Designing an antibody Fv against ribosomal protein bL12

An arginine on a helix is the most distinctive residue of this site, offering a positive charge beside a glycine-rich loop with exposed backbone. The target is large ribosomal subunit protein bL12 from Solidesulfovibrio magneticus. All structures here are modelled, and every verdict on binding comes from a computed assessment of the interface, not a measurement.

Target sequence: MSEITKEQVVDFIANMTVLELSQFIKELEEKFGVSAAAPAMGMMMAAPAAGEAAPAEEEKTEFDVILTNAGGNKIAVIKVVRALTGLGLKEAKAKVDELPSSIKEAVSKAEAEDAKKQLEESGATCEIK

Starting design: VH: QVQLQESGPGLVKPSETLSLTCTVSGFSVKKYNLHWVRQAPGKGLEWLGVIDIFGKAYYNTPFTSRLTISVDTSKNQFSLKLSSVTAADTAVYYCARQYNLYLDHWGQGTLVTVSS VL: EIVLTQSPDFQSVTPKEKVTITCRASQSVDDDLHWYQQKPDQSPKLLIKHASTLASGIPSRFSGSGSGTDFTLTINSLEAEDAATYYCQQSLDFPYTFGQGTKLEIK

Computed backbone of the complex, before any changes:
């Protein structure tokens, strides 16, 4: 008998867009008669004129990966950039030649760290913002 | 499960605009380069174009003046518009996802016939 | 634009035989050449990536070789389900291009 495993559920959820996940959570809340949503205390971010320091950057869910230095092996960096971006050779070479340049935009923290790791393994320096 | 599905009218009149939508599931359209490829009946595969993860589109040379590829991240869809169609544009149209440098998942294809 | 020329256009082959299909690029594409299989009335399926690496789930009777301008797809012991059209495709630069296809029939 084929049963759905925990790993299959995790994979299904991990491949959802944020919109799909939000809708899925609402469907689950309705099915089980519960609420997963708890507004942050006071919705302080909903009062942006509160004068306090901006909400802590802990809520950042999307990240950019910026290439800042190609290091000593530009050819190796270009290959990694092509693998990460899917760009043609000319466009990937431009990303490596015209620094700083964006290699990933609006990706998850896990995706950004993986891209950074691959770029640094090729000898490049990059930042996650 | 990664899936792509083409949709749109199967019949388009000459000189009009062919408009197709690819609806995807199992991944976000903003995270992958997304391609359109077509195949005239009994013929080979013809690459039409791509929209990259930065939102820039690249088109095959014969189509640069007639083809527009765009993405709608809120609906998790991307689309093709081909203007001024003729009978030569009759084909099965595929959407495809790029992983690394190859097309790892394809839609089932949709036949578009250009006929008066 | 990088032109890919496949040979042969068509081949009728007996099961269990070795089949060789070639793809020649008009300029070097390094190993940025991929092979797709398209069975009748189906969409294309990735077969070999980067000239020689089998895609997931592809039987080991398939293999690819080559770099630069000359590439080969080999089916070591043809099976009936391998009746399909095979395409090479380069990803060195845009526009991506496909070879014209090689149709294999079993007989």
């Amino acid at each position: 008998m084929s049963e759905i495993t925990k790993e299959q559920v995790v994979d299904f959820i991990a491949n959802m867009t944020v919109l799909e996940l939000s809708q899925f959570i609402k469907e689950l809340e309705e099915k089980f008669g519960v609420s997963a949503a708890a507004p942050a205390m006071g919705m302080m971010m909903a009062a942006p004129a509160a004068g306090e320091a901006a909400p802590a950057e802990e809520e950042k869910t999307e990240f950019d990966v910026i290439l800042t230095n190609a290091g000593g092996n530009k050819i190796a960096v270009i290959k990694v950039v092509r693998a990460l971006t899917g760009l043609g050779l000319k466009e990937a070479k431009a990303k490596v030649d015209e620094l700083p340049s964006s290699i990933k935009e609006a990706v998850s923290k896990a995706e950004a760290e993986d891209a950074k790791k691959q770029l640094e393994e090729s000898g490049a320096t990059c930042e996650i913002k | 499960q990664v899936q792509l599905q083409e949709s749109g009218p199967g019949l388009v009149k000459p000189s009009e605009t062919l408009s197709l939508t690819c609806t995807v599931s199992g991944f976000s359209v903003k995270k992958y380069n997304l391609h359109w490829v077509r195949q005239a009946p009994g013929k080979g595969l013809e690459w039409l174009g791509v929209i990259d993860i930065f939102g820039k589109a690249y088109y095959n040379t014969p189509f640069t003046s007639r083809l527009t590829i765009s993405v709608d991240t809120s609906k998790n869809q991307f689309s093709l518009k081909l203007s001024s169609v003729t009978a030569a544009d009759t084909a099965v149209y595929y959407c495809a996802r790029q992983y690394n440098l190859y097309l790892d998942h394809w839609g089932q294809g949709t036949l578009v016939t250009v006929s008066s | 634009e990088i032109v890919l020329t496949q040979s042969p256009d068509f081949q009728s082959v007996t099961p269990k035989e070795k089949v060789t299909i070639t793809c020649r690029a008009s300029q070097s594409v390094d190993d940025d050449l991929h092979w797709y299989q398209q069975k009748p009335d189906q969409s294309p399926k990735l077969l070999i990536k980067h000239a020689s690496t089998l895609a997931s789930g592809i039987p080991s009777r398939f293999s690819g070789s080559g770099s630069g301008t000359d590439f080969t797809l080999t089916i070591n012991s043809l099976e009936a389900e391998d009746a399909a059209t095979y395409y090479c495709q380069q990803s060195l630069d845009f526009p991506y291009t496909f070879g014209q296809g090689t149709k294999l029939e079993i007989k």

Numbering is sequential along each chain, with no antibody scheme, and binder residues are marked VH or VL. At the start, VL D32 forms a salt bridge with that arginine, target R82. VH N33 and VH Q98 hydrogen-bond to the backbone around target G86, while VH F54 lies against target T85, K95, S102, I103 and E105. Each round mutates the template, meaning the best design so far.

What do VH K31E in CDR-H1 and VH F54L in CDR-H2 do together? The variant is predicted to bind far more weakly, and the template stays. VH K31 pairs with target E111, which glutamate would probably repel, and leucine offers less surface than the phenylalanine ring. Either could matter, but the new complex cannot be modelled reliably.

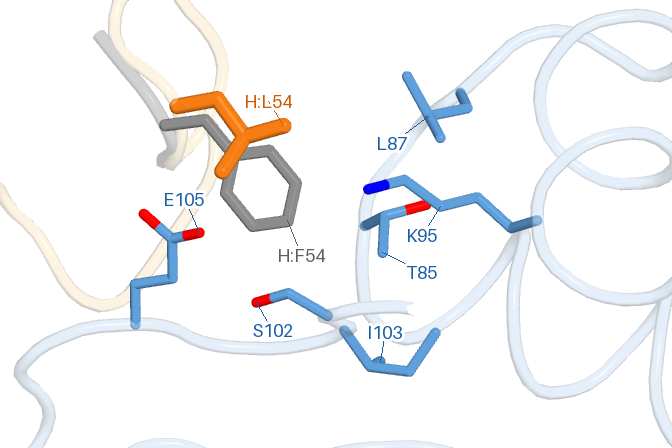
VH F54L, with the old side chain in gray, the new one in orange, and target T85, L87, K95, S102, I103 and E105 in blue. Each close-up shows one of several predicted models, with close polar atoms joined by dashes; only those that persist from model to model count as bonds in the text.

How do VH K31Y, VH I53N, VH L101Y and VL F94N fare? They score far below the template and are dropped. In the template, VH I53 rests on target T85, VH L101 in CDR-H3 meets target R82 and G86, and VL F94 in CDR-L3 grazes the glycine-rich loop. Polar or bulkier replacements may spoil this fit, and tyrosine cannot keep the salt bridge to target E111. Without a trustworthy pose, the cause stays open.

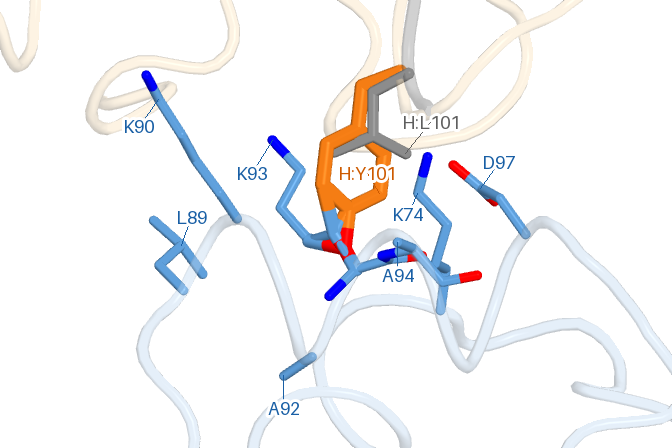
VH L101Y, with the old binder laid onto the new pose, and target K74, L89, K90, K93 and D97.

What follows from VH K31G and VH N100E? The design is predicted to bind more tightly and becomes the template. Glycine gives up the salt bridge to target E111, and the CDR-H3 glutamate only brushes target R82, A83 and G86, where asparagine sits against A83. These contacts do not explain the gain.

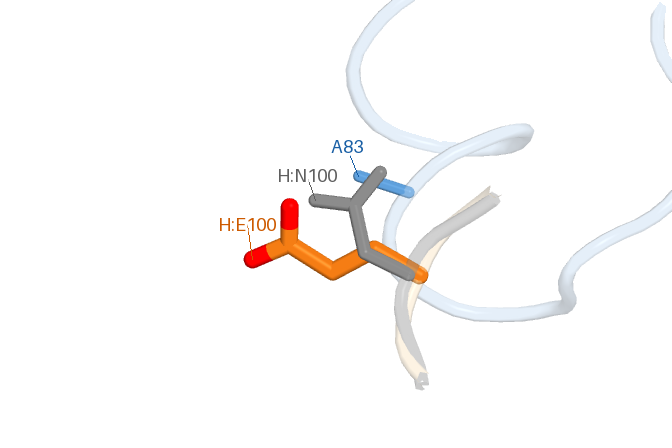
VH N100E with target A83.

What is the effect of VH Q98T, VL L92E and VL F94Y? The predicted effect is strongly negative, so none is kept. The variant has no dependable placement, but threonine may be too short to copy the bond from VH Q98 to the target G86 backbone. Glutamate puts charge where VL L92 meets nonpolar target L89, and tyrosine adds a hydroxyl to a ring skimming the target loop.

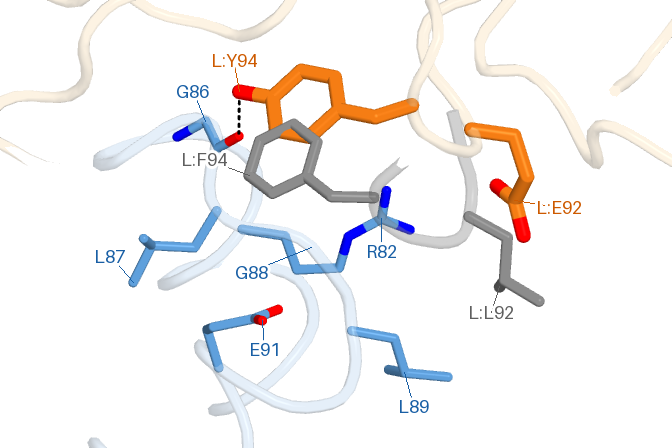
VL L92E and VL F94Y with target R82, G86, L87, G88, L89 and E91.

Where do VH I53K, VL D32Y, VL D93M and VL F94H lead? This is expected to be a much weaker binder, and the template holds. Lysine brings charge to the nonpolar contact with target T85, and tyrosine in CDR-L1 cannot form the salt bridge to target R82. Methionine removes an acid beside target K90 and E91, while histidine makes the neighboring ring smaller and more polar. The pose is too uncertain to assign blame.

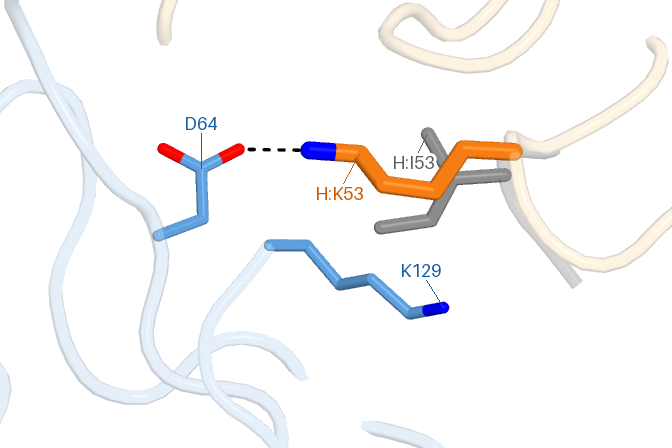
VH I53K, with the old binder laid onto the new pose, and target D64 and K129.

What about VH K30R, VH Y58H and VL F94W? The variant is predicted to bind far more tightly and takes over as the template. VH R30 keeps the salt bridge to target E62, and VH H58 in CDR-H2 keeps the contact with target E91. Where phenylalanine only grazes, VL W94 settles against target L87, G88 and E91 and hydrogen-bonds to E91. VH F54 also reaches target L87. The larger ring with its NH donor is a plausible cause, though this round does not isolate it.

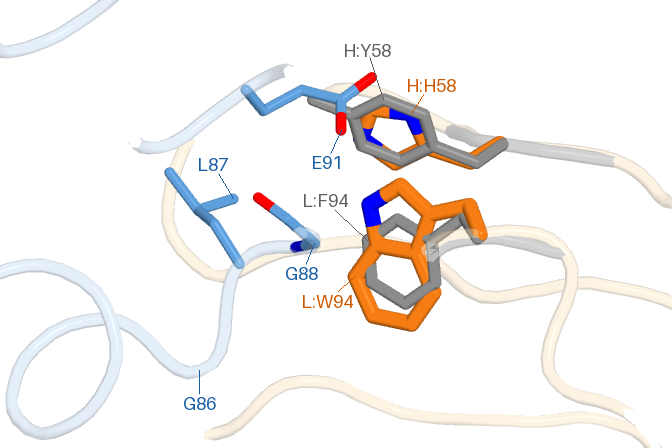
VL F94W and VH Y58H, with the old binder laid onto the new pose, and target G86, L87, G88 and E91.

How do VH G31H and VL D93E compare with the template? They score about level with it and are not adopted. Histidine adds hydrogen bonds to target E7 and the A106 backbone. The longer VL E93, however, loses aspartate's salt bridge to target K90 and its bonds to the L89 and K90 backbone. Gains and losses may cancel.

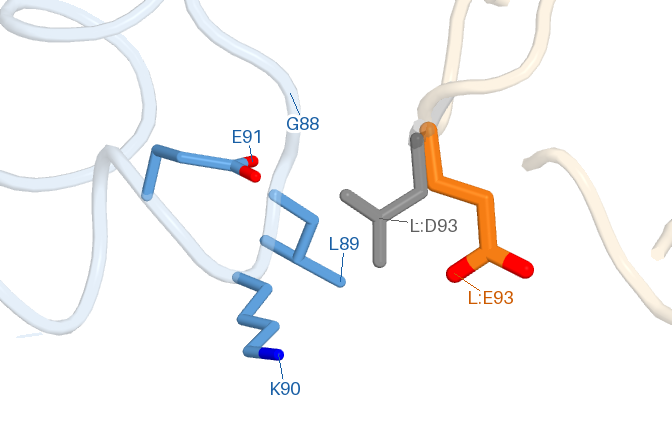
VL D93E with target G88, L89, K90 and E91.

What happens with VH I53Q, VH F54Y, VH L101Q and VL W94Y? The set is computed to be highly unfavorable and is discarded. New hydrogen bonds do reach the target backbone: VH Q53 to T85, VH Y54 to I103, and VH Q101 to R82 and L87. Yet VL Y94 touches only target E91, giving up L87 and G88. Polar groups must shed water to bind, so their bonds may not repay the loss of nonpolar surface.

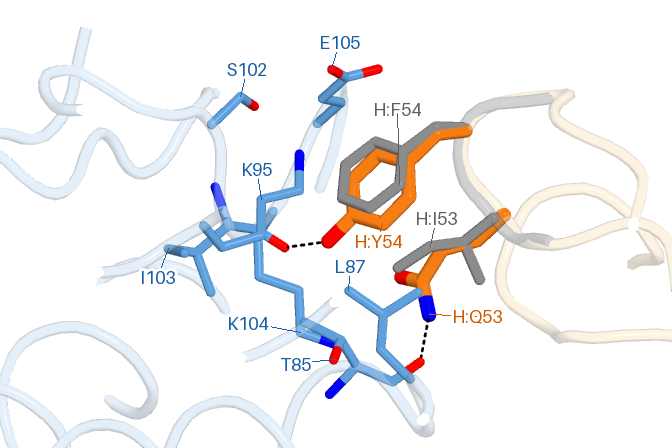
VH F54Y and VH I53Q, with the old binder laid onto the new pose, and target T85, L87, K95, I103 and E105.

What if VH G31H and VL D93E come with VH A57T and VH L103I? The predicted effect is slightly positive, and all four enter the template. VH H31 bonds to the target A106 backbone and leans on V107, while VL E93 again lets go of target K90. Neither VH 57 in CDR-H2 nor VH 103 in CDR-H3 has steady target contact before or after, so any help from them is presumably indirect.

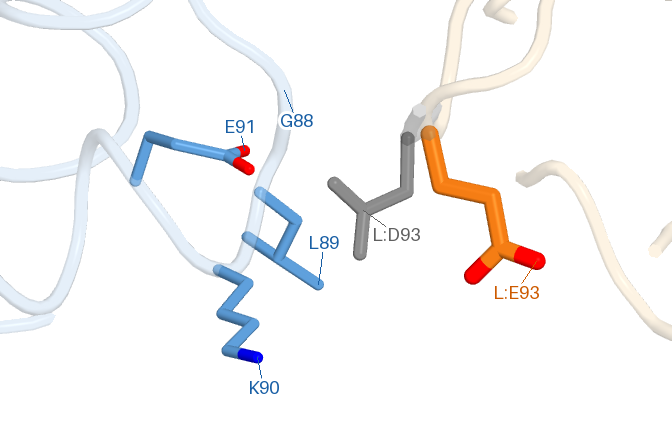
VL D93E alongside target G88, L89, K90 and E91.

Do VH E100N and VL Y96V change anything? Predicted binding is essentially unchanged, and the template stays. Asparagine skims target R82, A83 and G86 just as glutamate does, and valine in CDR-L3 loses only a faint touch on target G86. Neither the charge nor the ring seems essential.

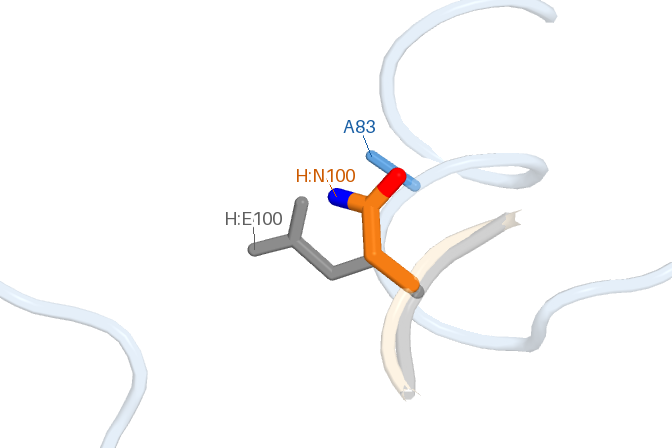
VH E100N, with the old binder laid onto the new pose, and target A83.

What comes of VH E100T and VL D32Y? The pair is computed to be neutral and is not carried forward. Threonine gains a hydrogen bond to the target A83 backbone, and tyrosine trades the salt bridge for packing against target R82. Aromatic rings often suit arginine, which may explain the tolerance.

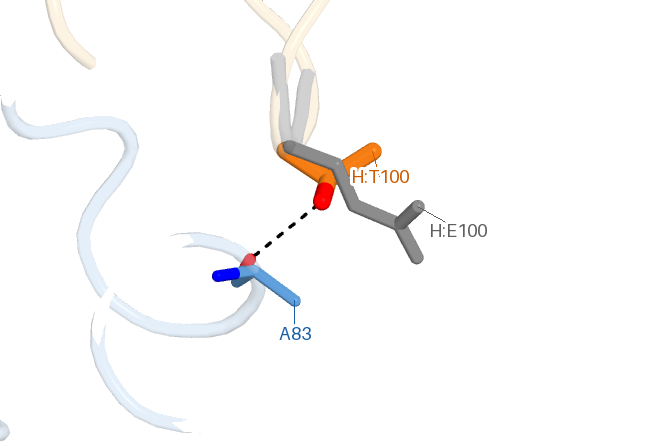
VH E100T with target A83.

How does the design respond to VH H58Y, VL V29I and VL Y96W? It is expected to bind about as well, leaving the template in place. Tyrosine meets target E91 more fully than histidine, but tryptophan loses the light touch on target G86, and VH D52 and VH F54 slip off target L87. VL 29 in CDR-L1 makes no steady contact either way.

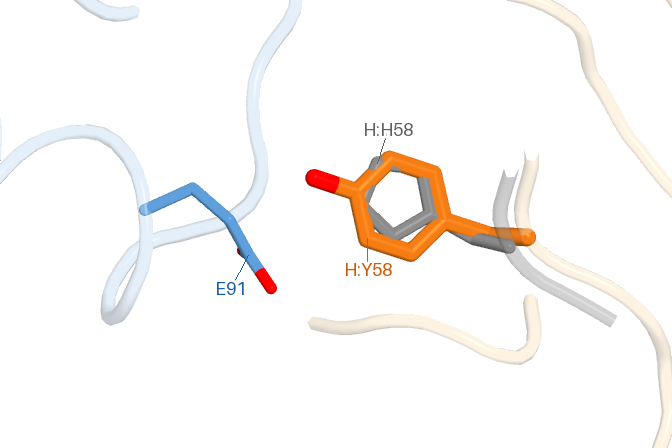
VH H58Y with target E91.

And VH R30K, VH H58Y and VH E100D? The variant scores on a par with the template, which is retained. Lysine still pairs with target E62, tyrosine rests on target E91, and aspartate sits against target A83. Both companions of VL F94W are reversed here without net cost, which suggests that the tryptophan drives their earlier gain.

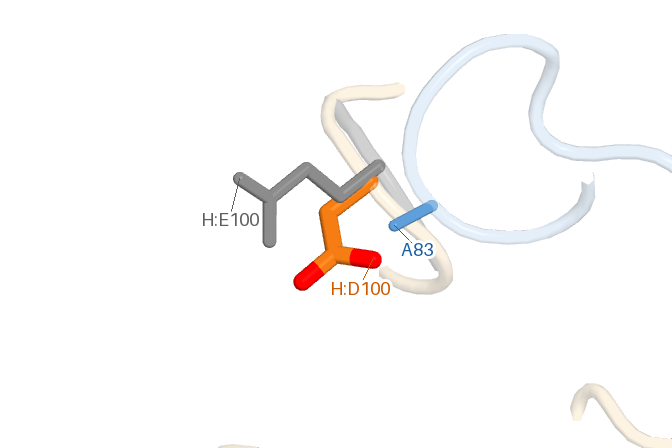
VH E100D with target A83.

What results from VH R30Y, VH F54W and VL L92D? The design is predicted to bind much more weakly and is set aside. Tyrosine exchanges the target E62 salt bridge for contact with A106. Tryptophan keeps target T85, L87 and K95 but loses strand residues S102, I103 and E105, perhaps through its bulk. VL D92 gains a salt bridge to target R82 but loses both packing and backbone bonding with L89. Any of these losses could contribute.

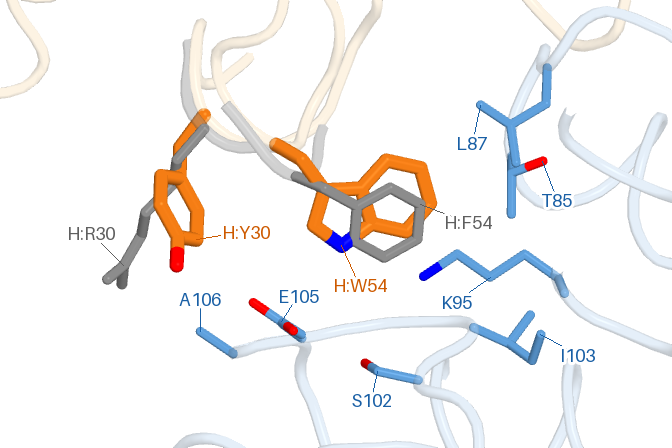
VH F54W and VH R30Y with target T85, L87, K95, S102, I103, E105 and A106.

The best design overall comes from the ninth round and is predicted to bind far more tightly than the start, with a confidently modelled interface. It carries K30R, K31H, A57T, Y58H, N100E and L103I in VH, and D93E and F94W in VL.

Final design: VH: QVQLQESGPGLVKPSETLSLTCTVSGFSVRHYNLHWVRQAPGKGLEWLGVIDIFGKTHYNTPFTSRLTISVDTSKNQFSLKLSSVTAADTAVYYCARQYELYIDHWGQGTLVTVSS VL: EIVLTQSPDFQSVTPKEKVTITCRASQSVDDDLHWYQQKPDQSPKLLIKHASTLASGIPSRFSGSGSGTDFTLTINSLEAEDAATYYCQQSLEWPYTFGQGTKLEIK

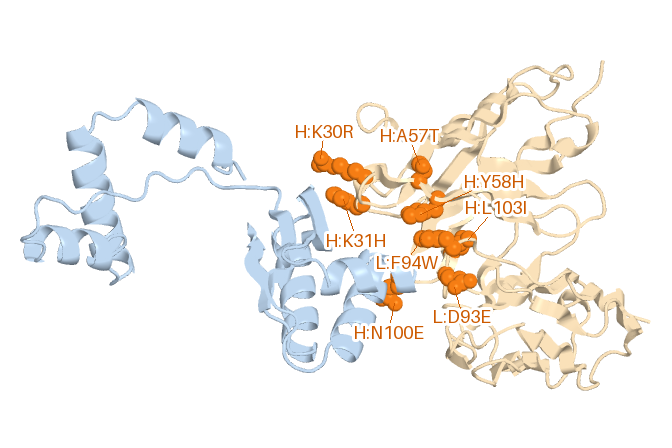
The whole final complex, with the target in pale blue, the binder in pale orange, and side chains that differ from the start as orange spheres.

The predictions favor nonpolar cover on and around the target's glycine-rich loop: tryptophan at VL 94 against L87, phenylalanine at VH 54 reaching from T85 to the strand, isoleucine at VH 53 on T85, and leucines at VH 101 and VL 92 against R82 and L89 respectively. VH N33 and VH Q98 supply amides for the exposed target backbone, while the backbone of VL S91 and VL L92 holds target R82. Lysine or arginine at VH 30 suits target E62, and aspartate or apparently tyrosine at VL 32 suits target R82. VH 58, VH 100 and VL 96 tolerate variety.

The predictions disfavor sets of mutations that make the nonpolar positions polar or charged, resize VH F54 or shorten VH Q98, although none of these changes is tested alone. Extra hydrogen bonds or a new salt bridge do not appear to make up for lost packing on this surface.